The starting design was a 122-residue nanobody, modelled with all three CDR loops against its target, a Paramecium protein annotated as nascent polypeptide-associated complex subunit alpha-like UBA domain-containing protein.

The target sequence: MNQKIVMRNEDREVEGHATEQPVEIQQDTIKLNEAHIDLIVKEFDVDRFQATRWLKKNEGDLQKTIKWVINN

The starting nanobody: EVQLVESGGGLVQPGGSLTLSCAASGFDFILYIMAWYRQAPGKKRELVAGIVIFSYTEYADSVKGRFTISRDNAKNSVYLQMNSLRAEDTAVYYCAAIDLTALSFYAPPDYWGQGTLVTVSS

In silico complex, binder last:
């Protein structure tokens, strides 16, 4: 079934402890696509915080983000 | 005009090796998942291998451990190294490009090459 690229963090069940924090994404202004974050983490070898910052800087647009990262 | 031009096919004995190359032009290469497909006579075309921007890859089970996909983003090229070839690897091999935003090696490709024939036979 699933023939998508699975762009996960290799996960760890560790704990996201974070706990109940889904609301913070909504309060951080832009809703970001988790698959875009995962792709950036994996392909550019950065953590989710950096991937999220790059996507927010580029309006959540994956293609713009990739071009911007490669050119800076 | 978009072009994907494959080369490197030919006749080879079982157990041999070949490297296929695909030169891409006419589109923004870094924004596409690149893939190799193959089609043997009378069969459906099937994904053989795919690669995202740098190193995230996928392989058909039948080729894992024998084939390696790679890409050179500076040369807009993608490669398939095929080792330990078997008669069942005989097919026309096609280079394909899938818009990265599909986020799937299995989404329909936007662009296809014309194919290069690989024949594995004694």
């Amino acid at each position: 079934m699933n023939q998508k690229i699975v762009m996960r963090n290799e996960d760890r069940e560790v704990e996201g402890h974070a706990t109940e924090q889904p609301v913070e994404i909504q309060q951080d202004t832009i809703k970001l696509n988790e698959a875009h974050i995962d792709l950036i983490v994996k392909e550019f070898d950065v953590d989710r915080f950096q991937a999220t910052r790059w996507l927010k800087k580029n309006e959540g647009d994956l293609q713009k983000t990739i071009k911007w990262v490669i050119n800076n | 005009e978009v072009q994907l031009v494959e080369s490197g096919g030919g006749l080879v004995q079982p157990g041999g090796s070949l490297t296929l190359s695909c030169a891409a032009s006419g589109f923004d290469f870094i924004l596409y998942i690149m893939a190799w497909y193959r089609q043997a006579p009378g069969k459906k075309r099937e994904l053989v291998a795919g690669i995202v921007i740098f190193s995230y890859t996928e392989y058909a089970d039948s080729v894992k451990g024998r084939f390696t996909i790679s890409r050179d983003n500076a040369k807009n090229s993608v490669y398939l190294q095929m080792n330990s070839l078997r008669a069942e690897d005989t097919a026309v091999y096609y280079c394909a490009a899938i818009d990265l935003t599909a986020l799937s090696f299995y989404a329909p490709p936007d662009y296809w090459g014309q194919g290069t024939l690989v024949t594995v036979s004694s």

Every structure and every effect on binding described here came from computation, and none was measured. Numbering is sequential along each chain and follows no antibody scheme.

In CDR1, Asp28 formed a salt bridge with target Lys67, while Ile30 and Leu31 lay along the same helix. CDR2 gathered around target Glu43, another helical residue, which hydrogen-bonded to the nanobody backbone from Ile53 through Tyr56. In CDR3, Leu100 rested against target Leu39 and Leu62, Leu103 met target His36, and the stretch out to Tyr106 ran beside the target's N-terminal segment. This design was the initial baseline.

The first design, Ser104→Thr in CDR3, scored level with the baseline and was set aside. Serine had touched target Lys4 and hydrogen-bonded to the backbone of target Gln3. Threonine only grazed target Ile5, so those contacts seemed to count for little.

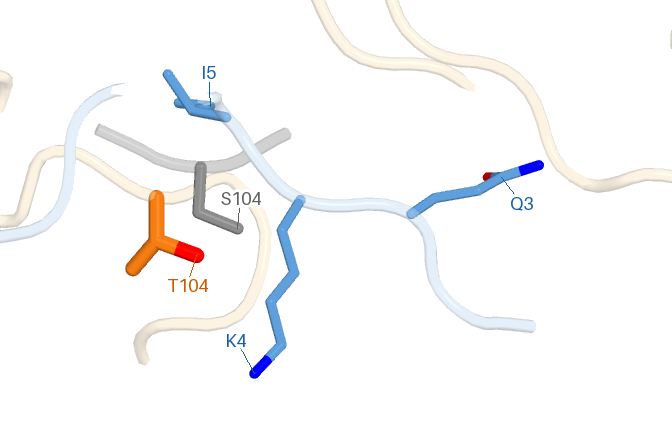
Ser104→Thr beside target Gln3, Lys4 and Ile5, with the old side chain gray, the new one orange and the target's residues blue. These views use one predicted model apiece and draw its polar contacts as dashes; a bond that most other predictions lack is treated as absent in the text.

Tyr56→Leu/Leu100→Phe/Tyr106→Arg was predicted to bind worse. In CDR2, Tyr56 had lain against target Ile5, Val6 and Lys42, and in CDR3, Tyr106 against target Gln3. The mutant could not be placed reliably, which left no new contacts to read, and no single mutation could be blamed.

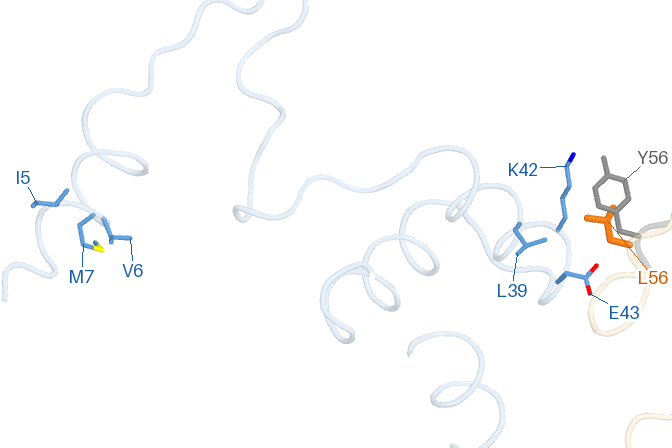
Tyr56→Leu, with target Ile5, Val6, Lys42 and Glu43.

Tyr106→Gly alone left predicted binding about the same. Removing the ring reduced the contact with target Gln3 to a faint touch, suggesting that this CDR3 side chain contributed little.

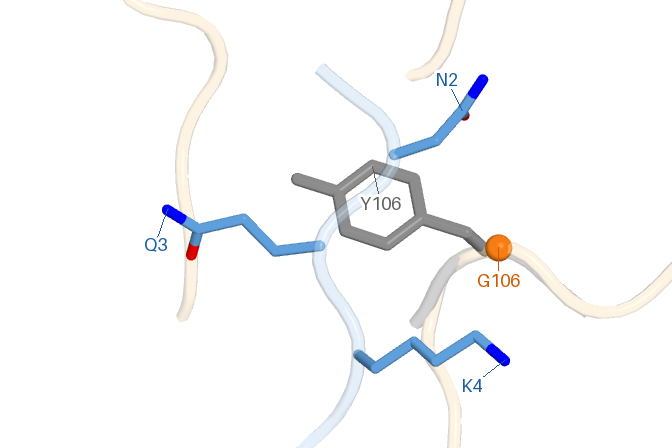
Tyr106→Gly near target Asn2, Gln3 and Lys4.

Tyr106→Phe also scored alongside the baseline, which remained the starting design. Phenylalanine, lacking the hydroxyl, found no lasting partner. The nanobody shifted, and its Ile33 and Tyr56 came away from target Ile5 at no evident net cost.

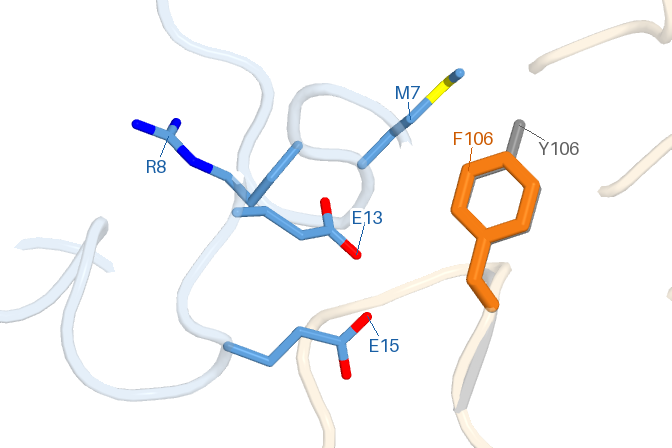
Tyr106→Phe with target Met7, Arg8, Glu13 and Glu15, the old binder laid onto the new pose.

Ile33→Met/Tyr56→Trp/Leu100→Tyr was less likely to bind, by the model. Each loop received a longer or bulkier side chain, at positions that had faced target Ile5 or Leu39. Crowding was a possible cause, but no dependable structure emerged to confirm it.

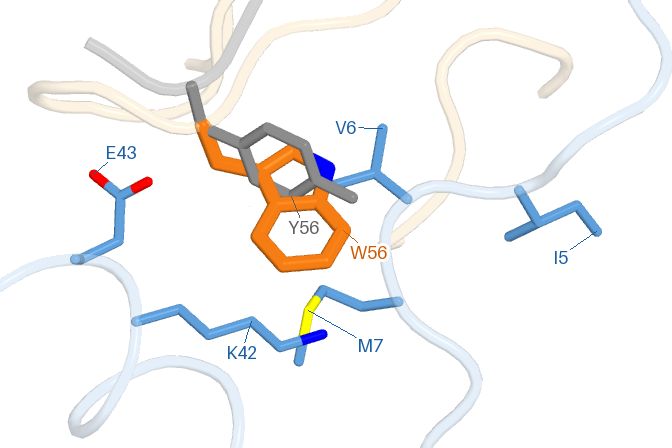
Tyr56→Trp, with target Ile5, Val6, Lys42 and Glu43.

Ser55→Ala in CDR2 was predicted to improve binding greatly and became the baseline. Serine had engaged target Glu43 only through its backbone. Alanine kept that hydrogen bond and also nestled against target Lys42 and Glu43. A hydroxyl is costly to bury without a partner, so a plain methyl may have suited the carbon stems of these charged residues better. The whole nanobody shifted too, and the backbone hydrogen bond between its Leu103 and target Ile5 was among the contacts given up.

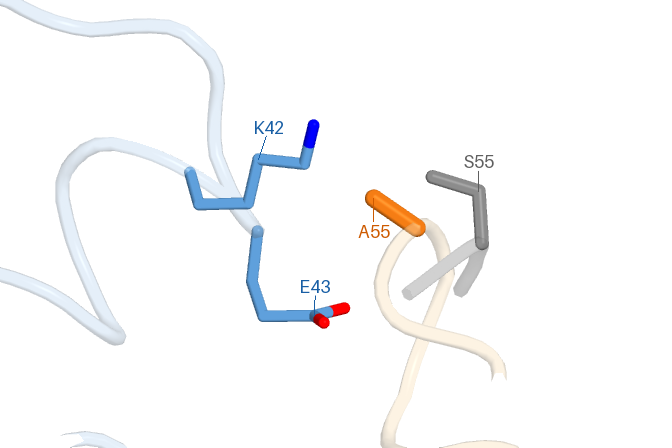
Ser55→Ala beside target Lys42 and Glu43, the old binder laid onto the new pose.

Next door, Tyr56→Ser scored above that baseline and was carried forward with Ala55. Tyrosine had spread across target Ile5, Lys42 and Glu43. Serine surrendered this packing but kept the backbone hydrogen bond to Glu43 and added one from its own hydroxyl. A short donor plausibly served the carboxylate better than a large ring. The pose also moved, bringing the nanobody's Leu100 against target Leu39, so the gain need not have been purely local.

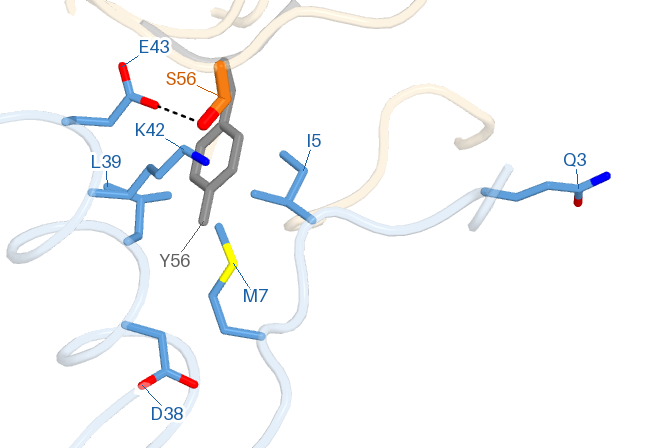
Tyr56→Ser, with target Ile5, Leu39, Lys42 and Glu43.

Leu103→Trp in CDR3 was predicted to impair binding severely. Leucine had leaned on target His36, and with tryptophan the model settled on no trustworthy arrangement. The indole may have been too large for the space beside that helix.

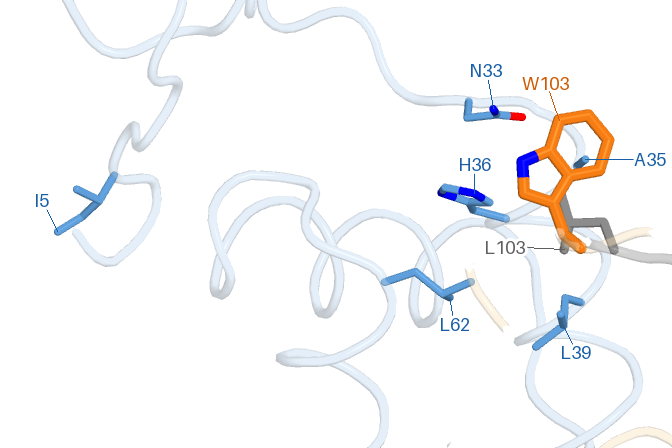
Leu103→Trp among target Ala35, His36 and Leu39.

Phe54→Ile/Ser104→Gly/Tyr106→Glu scored far below the baseline. In CDR2, Phe54 had spanned target Phe44 and Ile70, whereas isoleucine met Glu43 and Phe44 but fell short of Ile70. The two CDR3 positions lost their already faint contacts, and the nanobody's Ala55 and Leu100 stopped packing against target Glu43 and Leu39, respectively. Losing the ring at 54 was one plausible cause, though it was never tested alone.

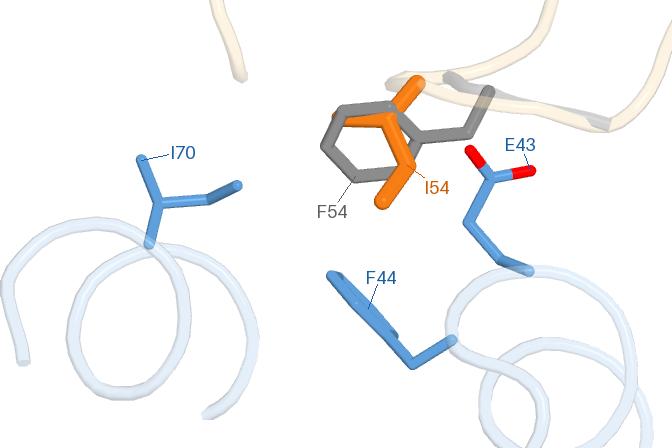
Phe54→Ile, with target Glu43, Phe44 and Ile70.

Asp28→Thr in CDR1 made no appreciable difference to predicted binding, and the baseline kept aspartate. The salt bridge to target Lys67 vanished with nothing in its place. Ion pairs exposed to water often yield little net energy, which may have been the case here.

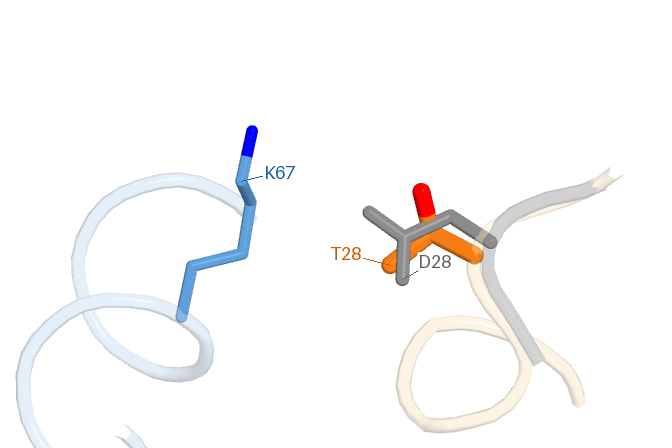
Asp28→Thr beside target Lys67.

With Leu31→Ile/Ile53→Val/Tyr106→Arg, the nanobody was predicted to bind much worse. In CDR1, Leu31 had touched target Gln63, Ile66 and Lys67, but isoleucine, which branches nearer the backbone, missed Ile66. Val53 preserved the contacts of Ile53, and Arg106 had no stable partner. The pose shifted, and Ala55 lost its packing against target Glu43. A looser hydrophobic fit was a reasonable guess, but the three effects could not be separated.

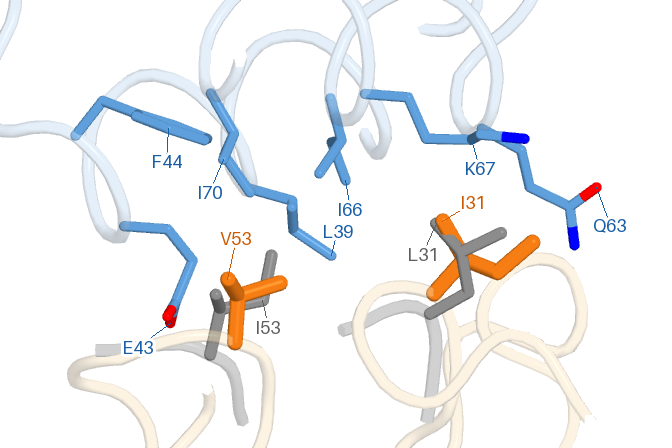
Leu31→Ile/Ile53→Val, with target Glu43, Gln63, Ile66 and Lys67.

Leu103→Gly scored below the baseline. The side-chain contact with target His36 gave way to a mere brush with target Ala35, and new contacts from the nanobody's Val52 and Thr101 did not make up the difference. Taken with the tryptophan result, this suggested that the site favored a side chain of moderate size.

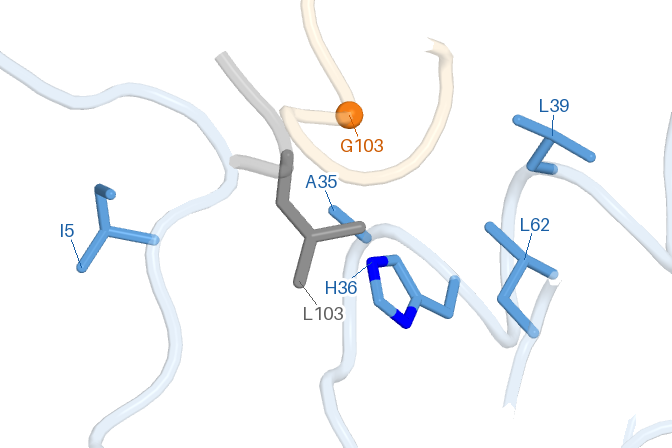
Leu103→Gly among target Ala35, His36 and Leu39.

Ser104→Thr, now on the baseline carrying Ala55 and Ser56, again left predicted binding essentially unchanged and was not kept. Both residues only skimmed target Lys4 and Ile5, as expected at the rim of an interface.

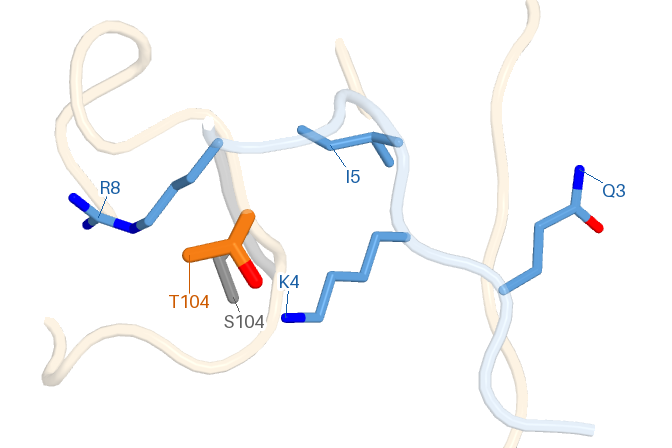
Ser104→Thr near target Gln3, Lys4, Ile5 and Arg8.

Ile33→Phe in CDR1 was predicted to impair binding. Isoleucine had touched target Ile5, but the ring went to target Leu39. The nanobody's Leu100 traded Leu39 for target Leu62, and Ala55 no longer packed against target Glu43. Despite contacts gained elsewhere, the ring may have displaced a better-fitting neighbor.

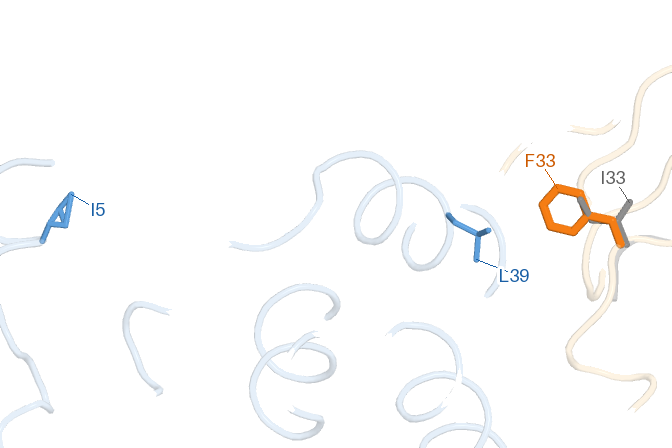
Ile33→Phe, with target Ile5 and Leu39.

Phe54→Tyr/Leu100→Ile/Leu103→Val was more likely to bind, by the model, and became the baseline. Tyr54 held on to target Phe44 and the backbone hydrogen bond to Glu43, though not to Ile70. Ile100 kept target Leu39 and reached Ile66 as well, while Val103 exchanged target His36 for Ala35 and Leu39. The nanobody's Val52 also closed on Leu39. Together, these compact branched side chains appeared to fit the hydrophobic face of the helices more snugly.

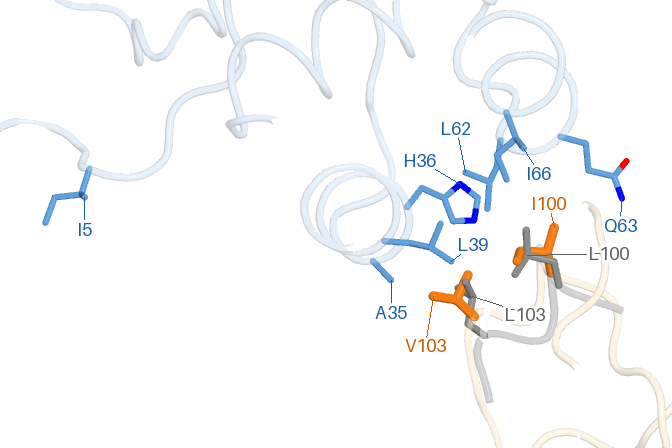
Leu100→Ile/Leu103→Val, with target Ala35, His36, Leu39 and Ile66.

The reversal Tyr54→Phe scored on a par with the baseline, so tyrosine stayed. Phenylalanine retained target Phe44 and added packing against target Glu43 and Ile70, with no clear benefit. The hydroxyl thus seemed dispensable, which pointed to the CDR3 pair as the source of the preceding gain without distinguishing Ile100 from Val103.

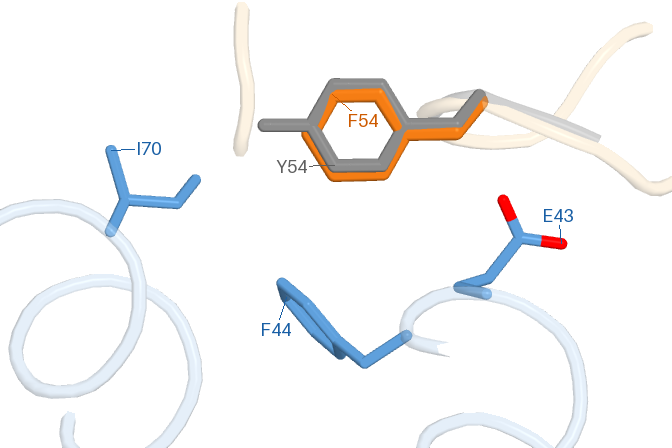
Tyr54→Phe with target Glu43, Phe44 and Ile70, the old binder laid onto the new pose.

The best design overall carried Phe54→Tyr/Ser55→Ala/Tyr56→Ser/Leu100→Ile/Leu103→Val. It was predicted to bind far better than the start, and its interface was modelled with confidence.

Its sequence: EVQLVESGGGLVQPGGSLTLSCAASGFDFILYIMAWYRQAPGKKRELVAGIVIYASTEYADSVKGRFTISRDNAKNSVYLQMNSLRAEDTAVYYCAAIDITAVSFYAPPDYWGQGTLVTVSS

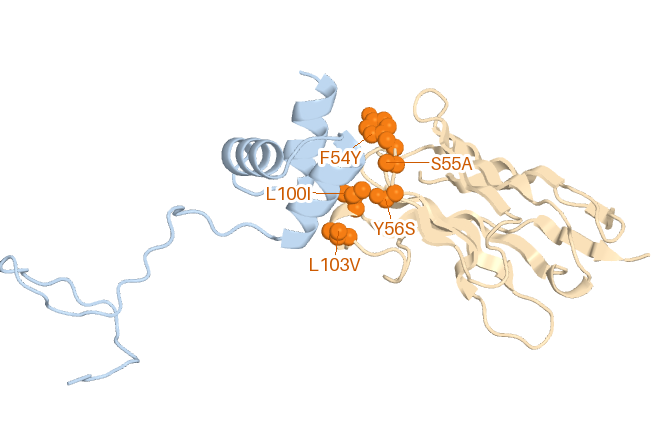
The whole final complex, with the target pale blue, the binder pale orange and the side chains that differ from the start as orange spheres.

What the predictions favored, above all, was a CDR2 backbone hydrogen-bonded to target Glu43, with a small nonpolar alanine at binder position 55 and a short hydrogen-bond donor, serine, at 56. At binder position 54, phenylalanine and tyrosine served about equally against target Phe44. The hydrophobic surface formed by target Ala35, Leu39 and Ile66 was best met by medium aliphatic side chains: the nanobody's Ile100 and Val103, taken as a pair, supported by Leu31, Val52 and Ile53.

The predictions argued against tryptophan or glycine at binder position 103 and phenylalanine at 33. Aromatics at 100, isoleucine at 31 or 54, and valine at 53 appeared only in combinations that scored lower, so the case against each was less certain. Single mutations at binder positions 28, 104 and 106 hardly mattered, suggesting that a close fit around target Glu43 and Leu39 deserved more attention than the salt bridge or the tip of the target's N-terminal segment.